# Fitting a minibinder to a 4Fe-4S domain-containing protein

The starting design is a helical minibinder of 73 residues. Its second and third helices lie across a helix and neighbouring strands of the target, a 4Fe-4S domain-containing protein from Acetoanaerobium. All structures and binding effects here come from a prediction model, with no laboratory measurement behind them.

Target sequence: MGKLLESIMLDFIEPCTADFNRVKFHAIFDKDISEIFPYLNAQMKSAIYNVSSNSLTFKKEFRLITLHPTKLSVSKAINEFDAYEIMDMVMELVNSTYDSKSNITPLYERRANPSTIEVYKYLPKTNCKSCGCATCLSFAAKMIAGEYKINHCKTIFIEGYEEQKEKLLDMAQTFGWD

Starting binder: MSEEEKKRRREALGQMKPILEEMRDALKAGTLTHELDRRKMRRMRKIYNKNKDVLSPGDLVQLRRRVLRKVRR

Computed backbone of the complex, before any changes:
Amino acid sequence: MGKLLESIMLDFIEPCTADFNRVKFHAIFDKDISEIFPYLNAQMKSAIYNVSSNSLTFKKEFRLITLHPTKLSVSKAINEFDAYEIMDMVMELVNSTYDSKSNITPLYERRANPSTIEVYKYLPKTNCKSCGCATCLSFAAKMIAGEYKINHCKTIFIEGYEEQKEKLLDMAQTFGWD
Amino acid sequence: MSEEEKKRRREALGQMKPILEEMRDALKAGTLTHELDRRKMRRMRKIYNKNKDVLSPGDLVQLRRRVLRKVRR
């Protein structure tokens, strides 16, 4: 009943230039939602809250979703119907977080990426080159840069790496590298 | 594409066009609420899903642009 958003309306939609079989779209909120960004940031491990631009970006599978104070921007949506599902999901996310504000400790800071060494700690350190990188340290740096994903490291999925794999997957989900 | 697939594509777009025209008319009249917008889209989704093997994301985007173009201003 205490809804912050009552309406999200499609503004425009167009095919993605890099992936013609996907669409990007913008939509308009009926209210300014920026007050809940620190709360969303606290709740979503993968969220990047850019305080200076007053926006919050997160991923839903392969879709990149950016919340602005009164606008929604999304890339890589499957089609127009997926766009409407995303708009409804965003409205539910915003309203449910708004209803739970008193139970959430807000996070006003942008999440820092881990250092290359921190990621390297959880890699196999075999330097096997199965991913295409010369060393596991190089792979860590490239994964942080967004050039590689964890599944490019075939070795981490072999028996014996279960604990390292779990920590690395959790890290990848938190910082949006999966 | 087969002539049968082309016919199915034309028919599906032809079924979706009036729904978009209803949305355009509601936008012009100031009566396109969030609820009405979603209801129209659910009708279009049913048509799209039955025919998605002969449709692309670009087809509906272009149809929407053509029908709603003047209201955008």

On binder helix 2, H34 and R38 hydrogen-bond to the backbone of target I8, and D37 to target Y84. Binder R38 and R45 form salt bridges with target D88 and E85, while M41, M44 and Y48 gather around target F81. On binder helix 3, V61 rests on target I13 and R64 pairs with target E80.

Each variant is built on and compared with the baseline, the best design so far.

## The strand edge and the start of helix 3

With T33M, H34W, R38H and R64K, predicted binding goes down sharply. The model cannot place this variant reliably, so its new contacts are unknown. Histidine is shorter than arginine and usually uncharged, making it a doubtful partner for target D88, and tryptophan may crowd the site beside target S7 and M91. No single mutation can be blamed.

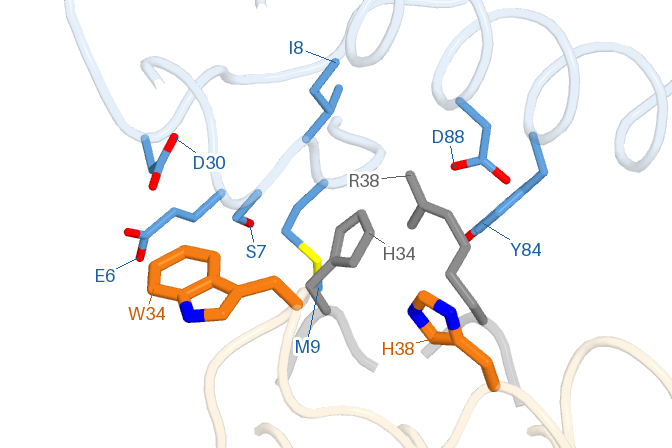
H34W and R38H laid onto the baseline pose near target I8, Y84 and D88, with old side chains gray, new ones orange and target residues blue. Only one of the repeated predictions is pictured each time, with dashes for its possible hydrogen bonds; the discussion ignores those that don't recur across predictions.

For P57A and G58V, the predicted consequence for complex formation is a gain. At the start of binder helix 3, P57 only grazed the target and G58 made no lasting contact. Now A57 sits against target N79 and V58 against target P15. The added packing may explain the gain, as may replacing a flexible glycine in a helix. Both mutations enter the baseline, where binder Y48 also hydrogen-bonds to target N79, and R64 to target Y84.

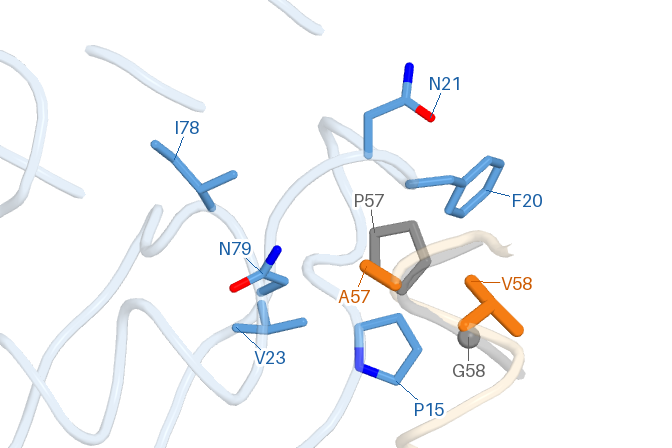
P57A and G58V beside target P15, N21, I78 and N79.

## The arginines facing the target helix

As far as predicted binding goes, the combination of L32E, R38K, A57I and R64K is highly detrimental. No trustworthy complex emerges. Lysine keeps the positive charge but lacks arginine's flat, branched tip, which can hydrogen-bond to several partners at once. L32E also puts a charge where leucine covered target M9, so there are several suspects.

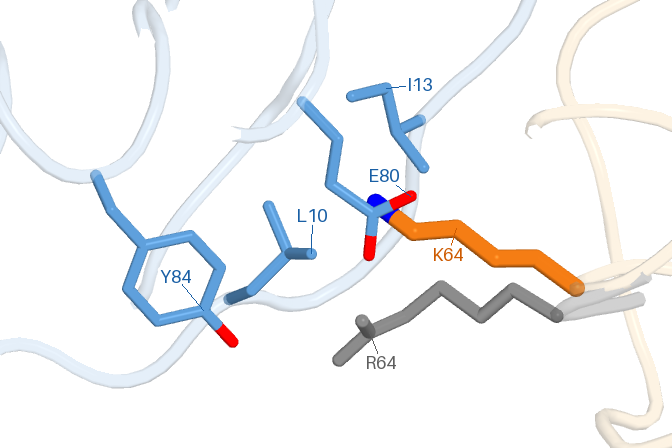
R64K laid onto the baseline pose among target L10, I13, E80 and Y84.

By the model's reckoning, the R38M and V58E variant is a much weaker binder than the baseline. Its position on the target is uncertain. Methionine could mimic the greasy stem of R38 against target Y84, but not its bonds to I8 and D88. Glutamate, meanwhile, brings a charge to the nonpolar ring of target P15.

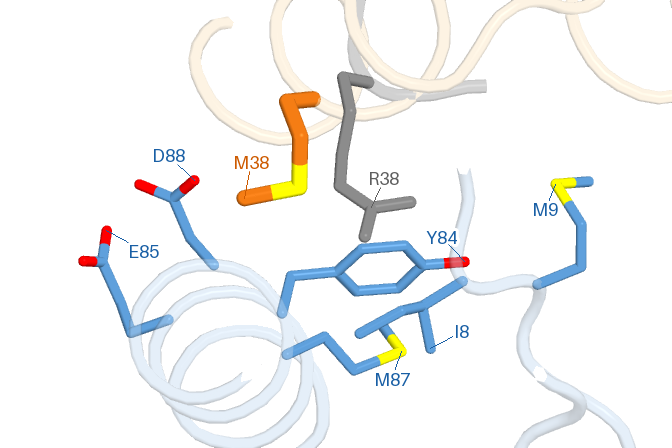
R38M near target I8, Y84 and D88.

## Around target M9, E80 and Y84

With H34Q, D37E, L60V and R73Q, predicted binding stays about level. Binder Q34 keeps the hydrogen bond to the backbone of target I8, though it gives up the packing on S7 and M91. E37 and V60 retain their predecessors' contacts, binder V61 picks up target E80, and position 73 stays clear of the target. Preserving the hydrogen bonds may be what makes this set tolerable. The baseline is unchanged.

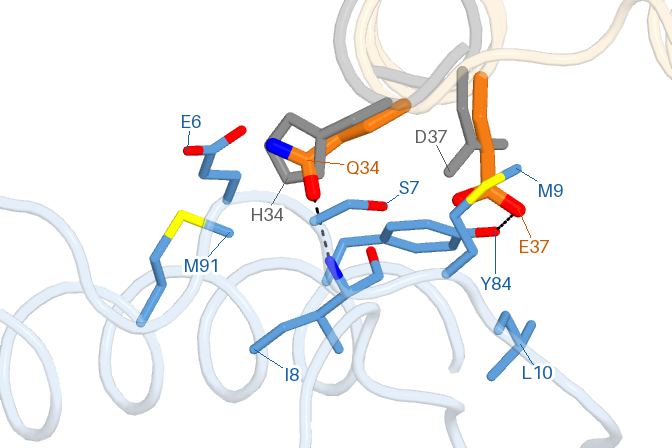
H34Q and D37E near target S7, I8, M9, Y84 and M91.

L20Y and Q62Y make no real difference to predicted complex formation. Neither binder position had a stable contact before. Y20 now reaches from helix 1 to touch and hydrogen-bond to target E80, and Y62 brushes target P15. However, binder R64 stops packing against E80, so one contact may simply replace another. Neither tyrosine is kept.

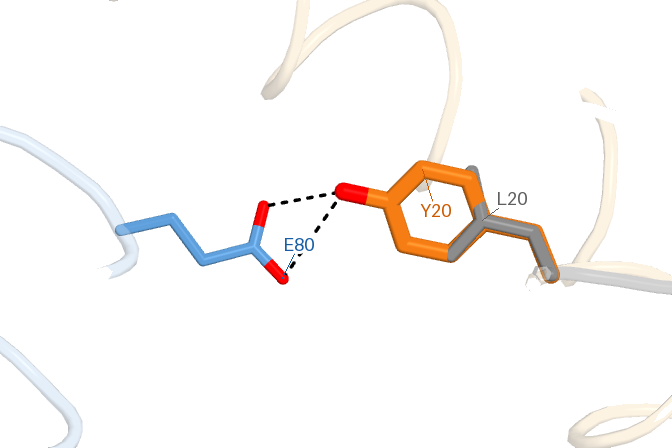
L20Y beside target E80.

For predicted binding, M23L with D37N is very harmful. Binder N37 still hydrogen-bonds to target Y84 and lies against it, but no longer touches M9, and L23 loses methionine's faint contact with Y84. These small differences hardly explain so large a drop. The acid at 37 may matter, since glutamate was tolerated, or M23 may support the binder's own fold.

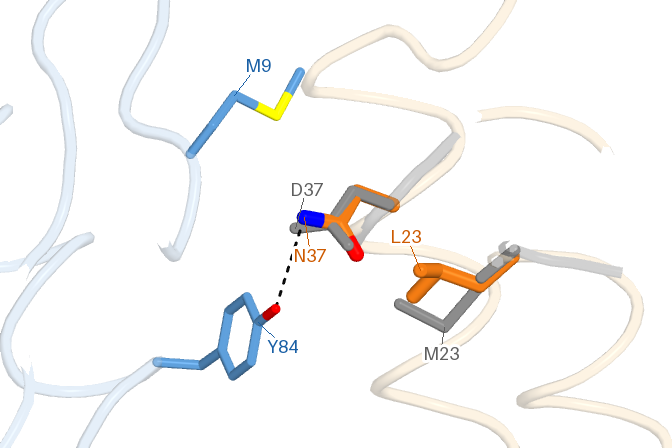
D37N and M23L near target M9 and Y84.

## Along helix 2 and across to helix 3

The model rates the R38Q and Y48F variant a far weaker binder than the baseline. Binder Q38 manages a hydrogen bond to target D88, but the salt bridge, the bond to the I8 backbone and the packing on Y84 all disappear. F48 stays against target F81, yet has no hydroxyl to offer N79. Both mutations keep part of the old job while shedding polar contacts, and either could contribute.

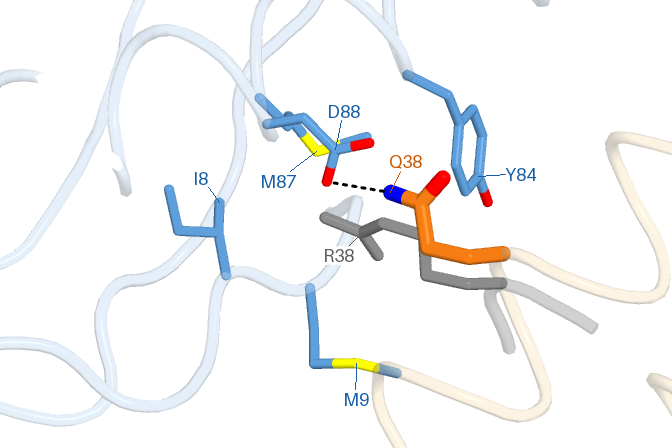
R38Q among target I8, Y84, M87 and D88.

With L32T, R38G, M44R and Y48M, predicted binding falls steeply. The model settles on no convincing arrangement. Glycine removes the side chain that linked target I8 to D88 and may loosen helix 2. The mutations at binder 44 and 48 also bring a charge toward target F81 and take an aromatic neighbour away.

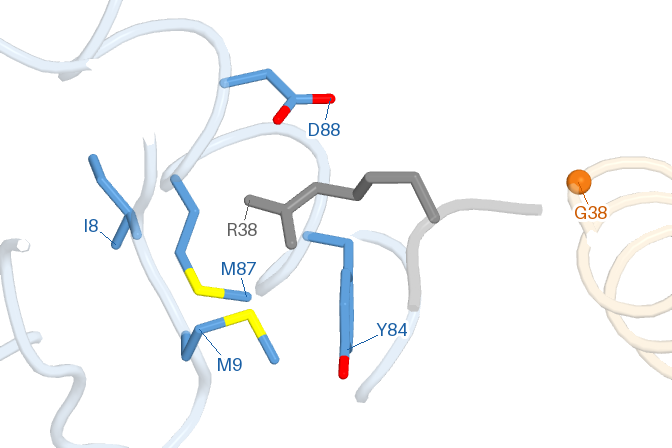
R38G laid onto the baseline pose near target I8, Y84 and D88.

The computed effect of M41V, A57N, V61M and R64I on complex formation is a large loss. Without a dependable model of the complex, the cause is open. Isoleucine cannot reproduce R64's salt bridge to target E80 or its hydrogen bond to Y84. Valine and isoleucine also branch close to the backbone, which helices tend to disfavor.

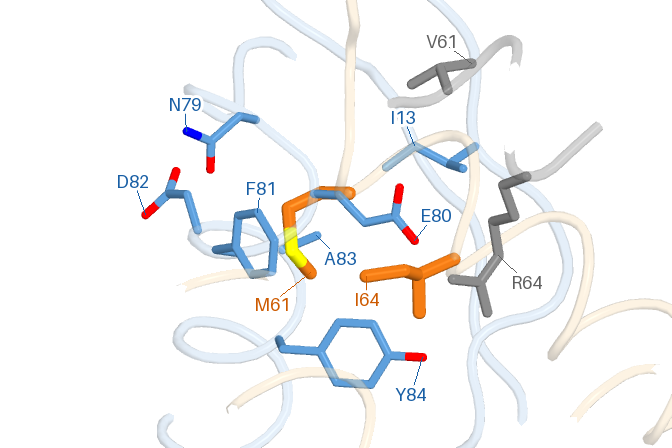
R64I and V61M laid onto the baseline pose near target I13, E80 and Y84.

As far as modelled binding goes, T33V, H34S, Y48I and L60K are strongly detrimental together. Here too the placement is unreliable. Serine may be too short to reach target I8 from binder position 34, as histidine and glutamine did. At the other end, isoleucine removes Y48's ring and hydroxyl, and lysine puts a charge beside target F81.

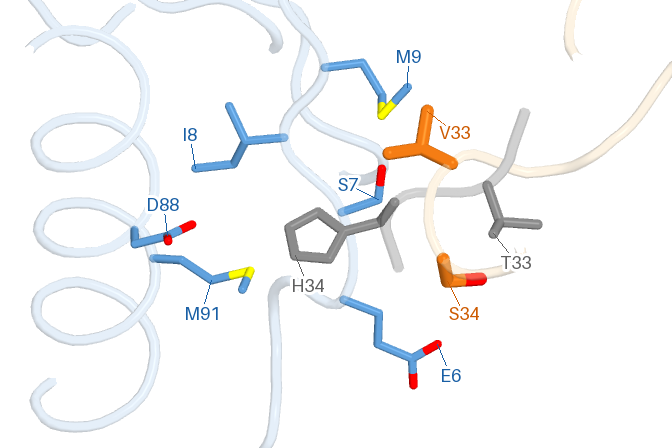
H34S and T33V laid onto the baseline pose near target S7, I8, M9 and M91.

By the model's estimate, the R38A and R45Y variant binds much more weakly than the baseline. No clear binding geometry is found, but the chemistry suggests a reason. These arginines pair with D88 and E85 on the acidic face of the target helix, and neither alanine nor tyrosine can form a salt bridge.

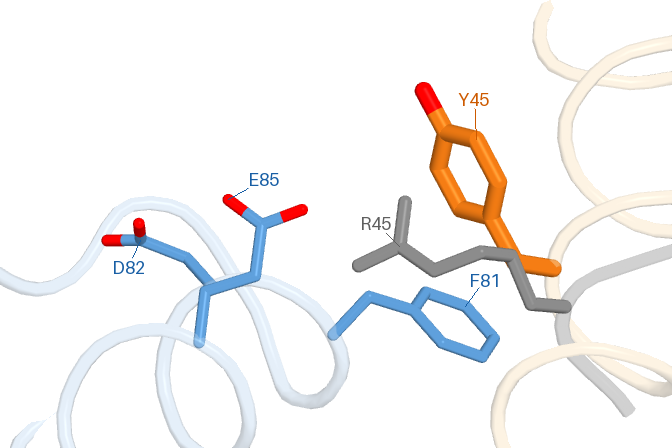
R45Y near target F81, D82 and E85.

## The target strands around L10, I13 and P15

With L32Y and R64Y, predicted binding goes down a long way. Binder Y32 covers target M9 as leucine did. Y64 lies against target L10 and I13, but lacks the arginine's salt bridge to E80 and hydrogen bond to Y84. Binder M41 also loses touch with target E80, and V58 with P15. Nonpolar contact at 64 seems a poor trade for the charge pair, though Y32 may share the cost.

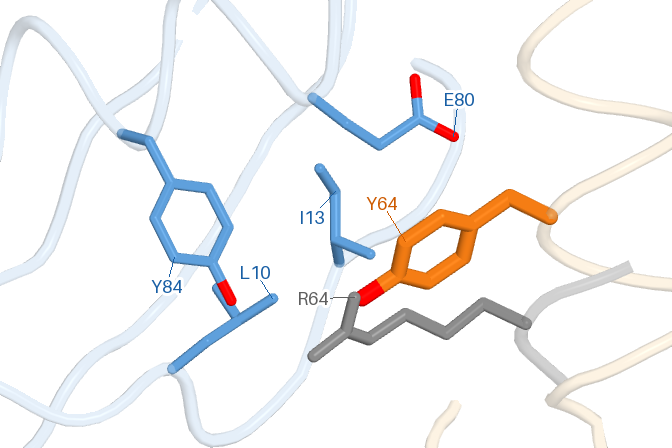
R64Y among target L10, I13, E80 and Y84.

The predicted result of T33N, D37E, M41N and V61L is a gain in complex formation. Binder V61 touched target I13 and E14, and the longer L61 extends to P15 and V23, apparently filling this largely nonpolar patch better. E37 keeps aspartate's contacts and adds a hydrogen bond to the backbone of target L10. N41 retains only Y84 from methionine's partners, while N33, like threonine, just skims M9.

The surroundings shift too. Binder M16 meets target F81, R38 meets M87 and L60 meets N79, while R73 reaches M9 and the L10 backbone. Binder V58 leaves P15, and R64 packs less but keeps its salt bridge. D37E appeared earlier without a gain or the L10 bond, so its role may depend on context. The credit belongs to the set, which becomes the baseline.

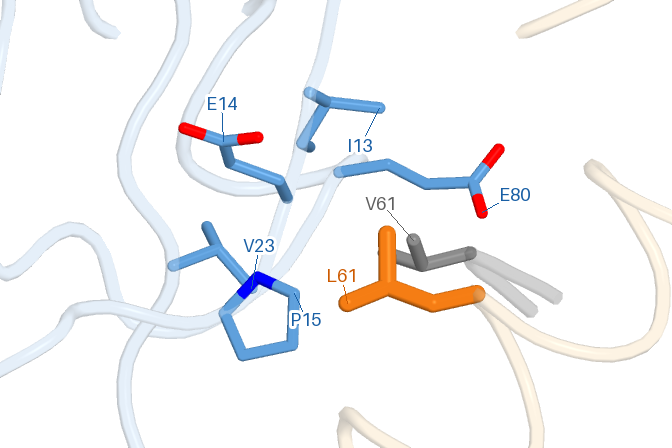
V61L among target I13, E14, P15, V23 and E80.

In terms of predicted binding, N33F, E37V, M44Y and L61H are very damaging. The model offers no firm placement. Valine cannot make E37's hydrogen bonds to target L10 and Y84, and histidine brings a polar ring to the patch that leucine covered. Either is a plausible cause, as is extra bulk at binder 33 or 44.

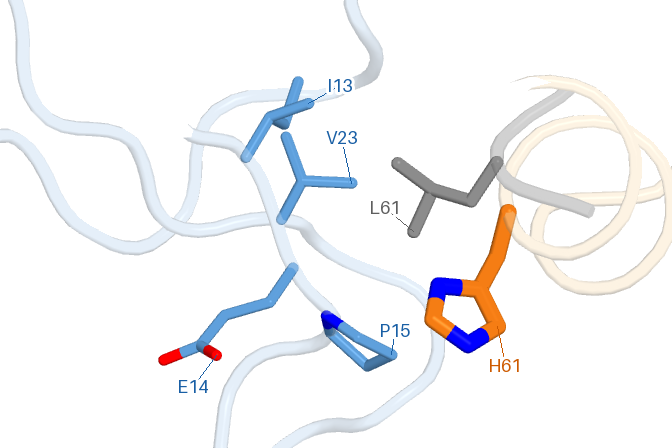
L61H laid onto the baseline pose near target I13, E14, P15 and V23.

The model judges the R45V, V58S, L61R and R73F variant a far weaker binder than the baseline. Its contacts cannot be read with confidence. Valine at 45 forfeits the salt bridge to target E85, and phenylalanine at 73 has no polar side chain to offer. Arginine at 61 might reach target E14, but would carry its charge close to I13, P15 and V23.

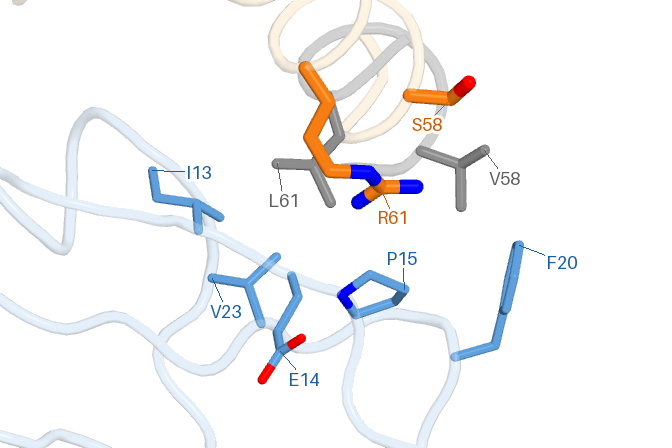
L61R and V58S laid onto the baseline pose near target I13, E14, P15, F20 and V23.

With L32K, N41F, M44I and L61N, predicted binding drops heavily. No credible complex is obtained. Leucines facing target M9 and the I13 patch give way to a charged and a polar residue, while phenylalanine could crowd target Y84. This fits a preference for nonpolar side chains at binder 32 and 61 without proving it.

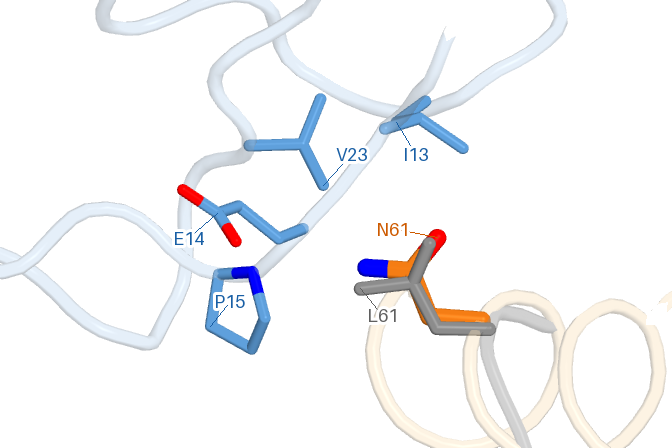
L61N laid onto the baseline pose near target I13, E14, P15 and V23.

## The whole interface

The best design carries T33N, D37E, M41N, P57A, G58V and V61L. It is predicted to bind far better than the start, and the model is confident in its interface.

Final binder: MSEEEKKRRREALGQMKPILEEMRDALKAGTLNHELERRKNRRMRKIYNKNKDVLSAVDLLQLRRRVLRKVRR

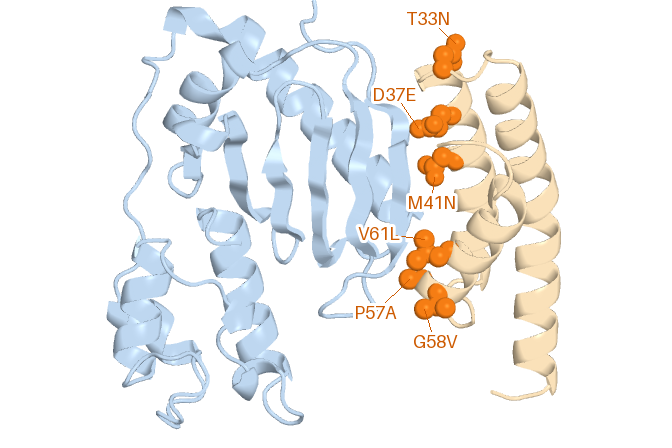
The final complex, with the target pale blue, the binder pale orange and side chains that differ from the start as orange spheres.

The predictions favor arginines at binder 38, 45 and 64, facing target D88, E85 and E80. R38 has the most support, since it also ties the I8 backbone to the target helix, and every variant replacing it fares much worse, though always alongside other mutations. Along the strand edge, they favor a hydrogen-bonding residue with enough reach at 34, histidine or glutamine, and an acid at 37, where glutamate can link the L10 backbone to Y84.

Around these polar anchors, the model prefers nonpolar cover: leucine at binder 32 on target M9, leucine at 61 on I13, P15 and V23, and M44, Y48 and L60 around F81, with the tyrosine also bonding to N79. Alanine and valine at 57 and 58 are favored as a pair over proline and glycine. The predictions argue against swapping out the anchoring arginines, even for lysine, dropping the acid at 37, or putting charged and polar side chains on the nonpolar patches.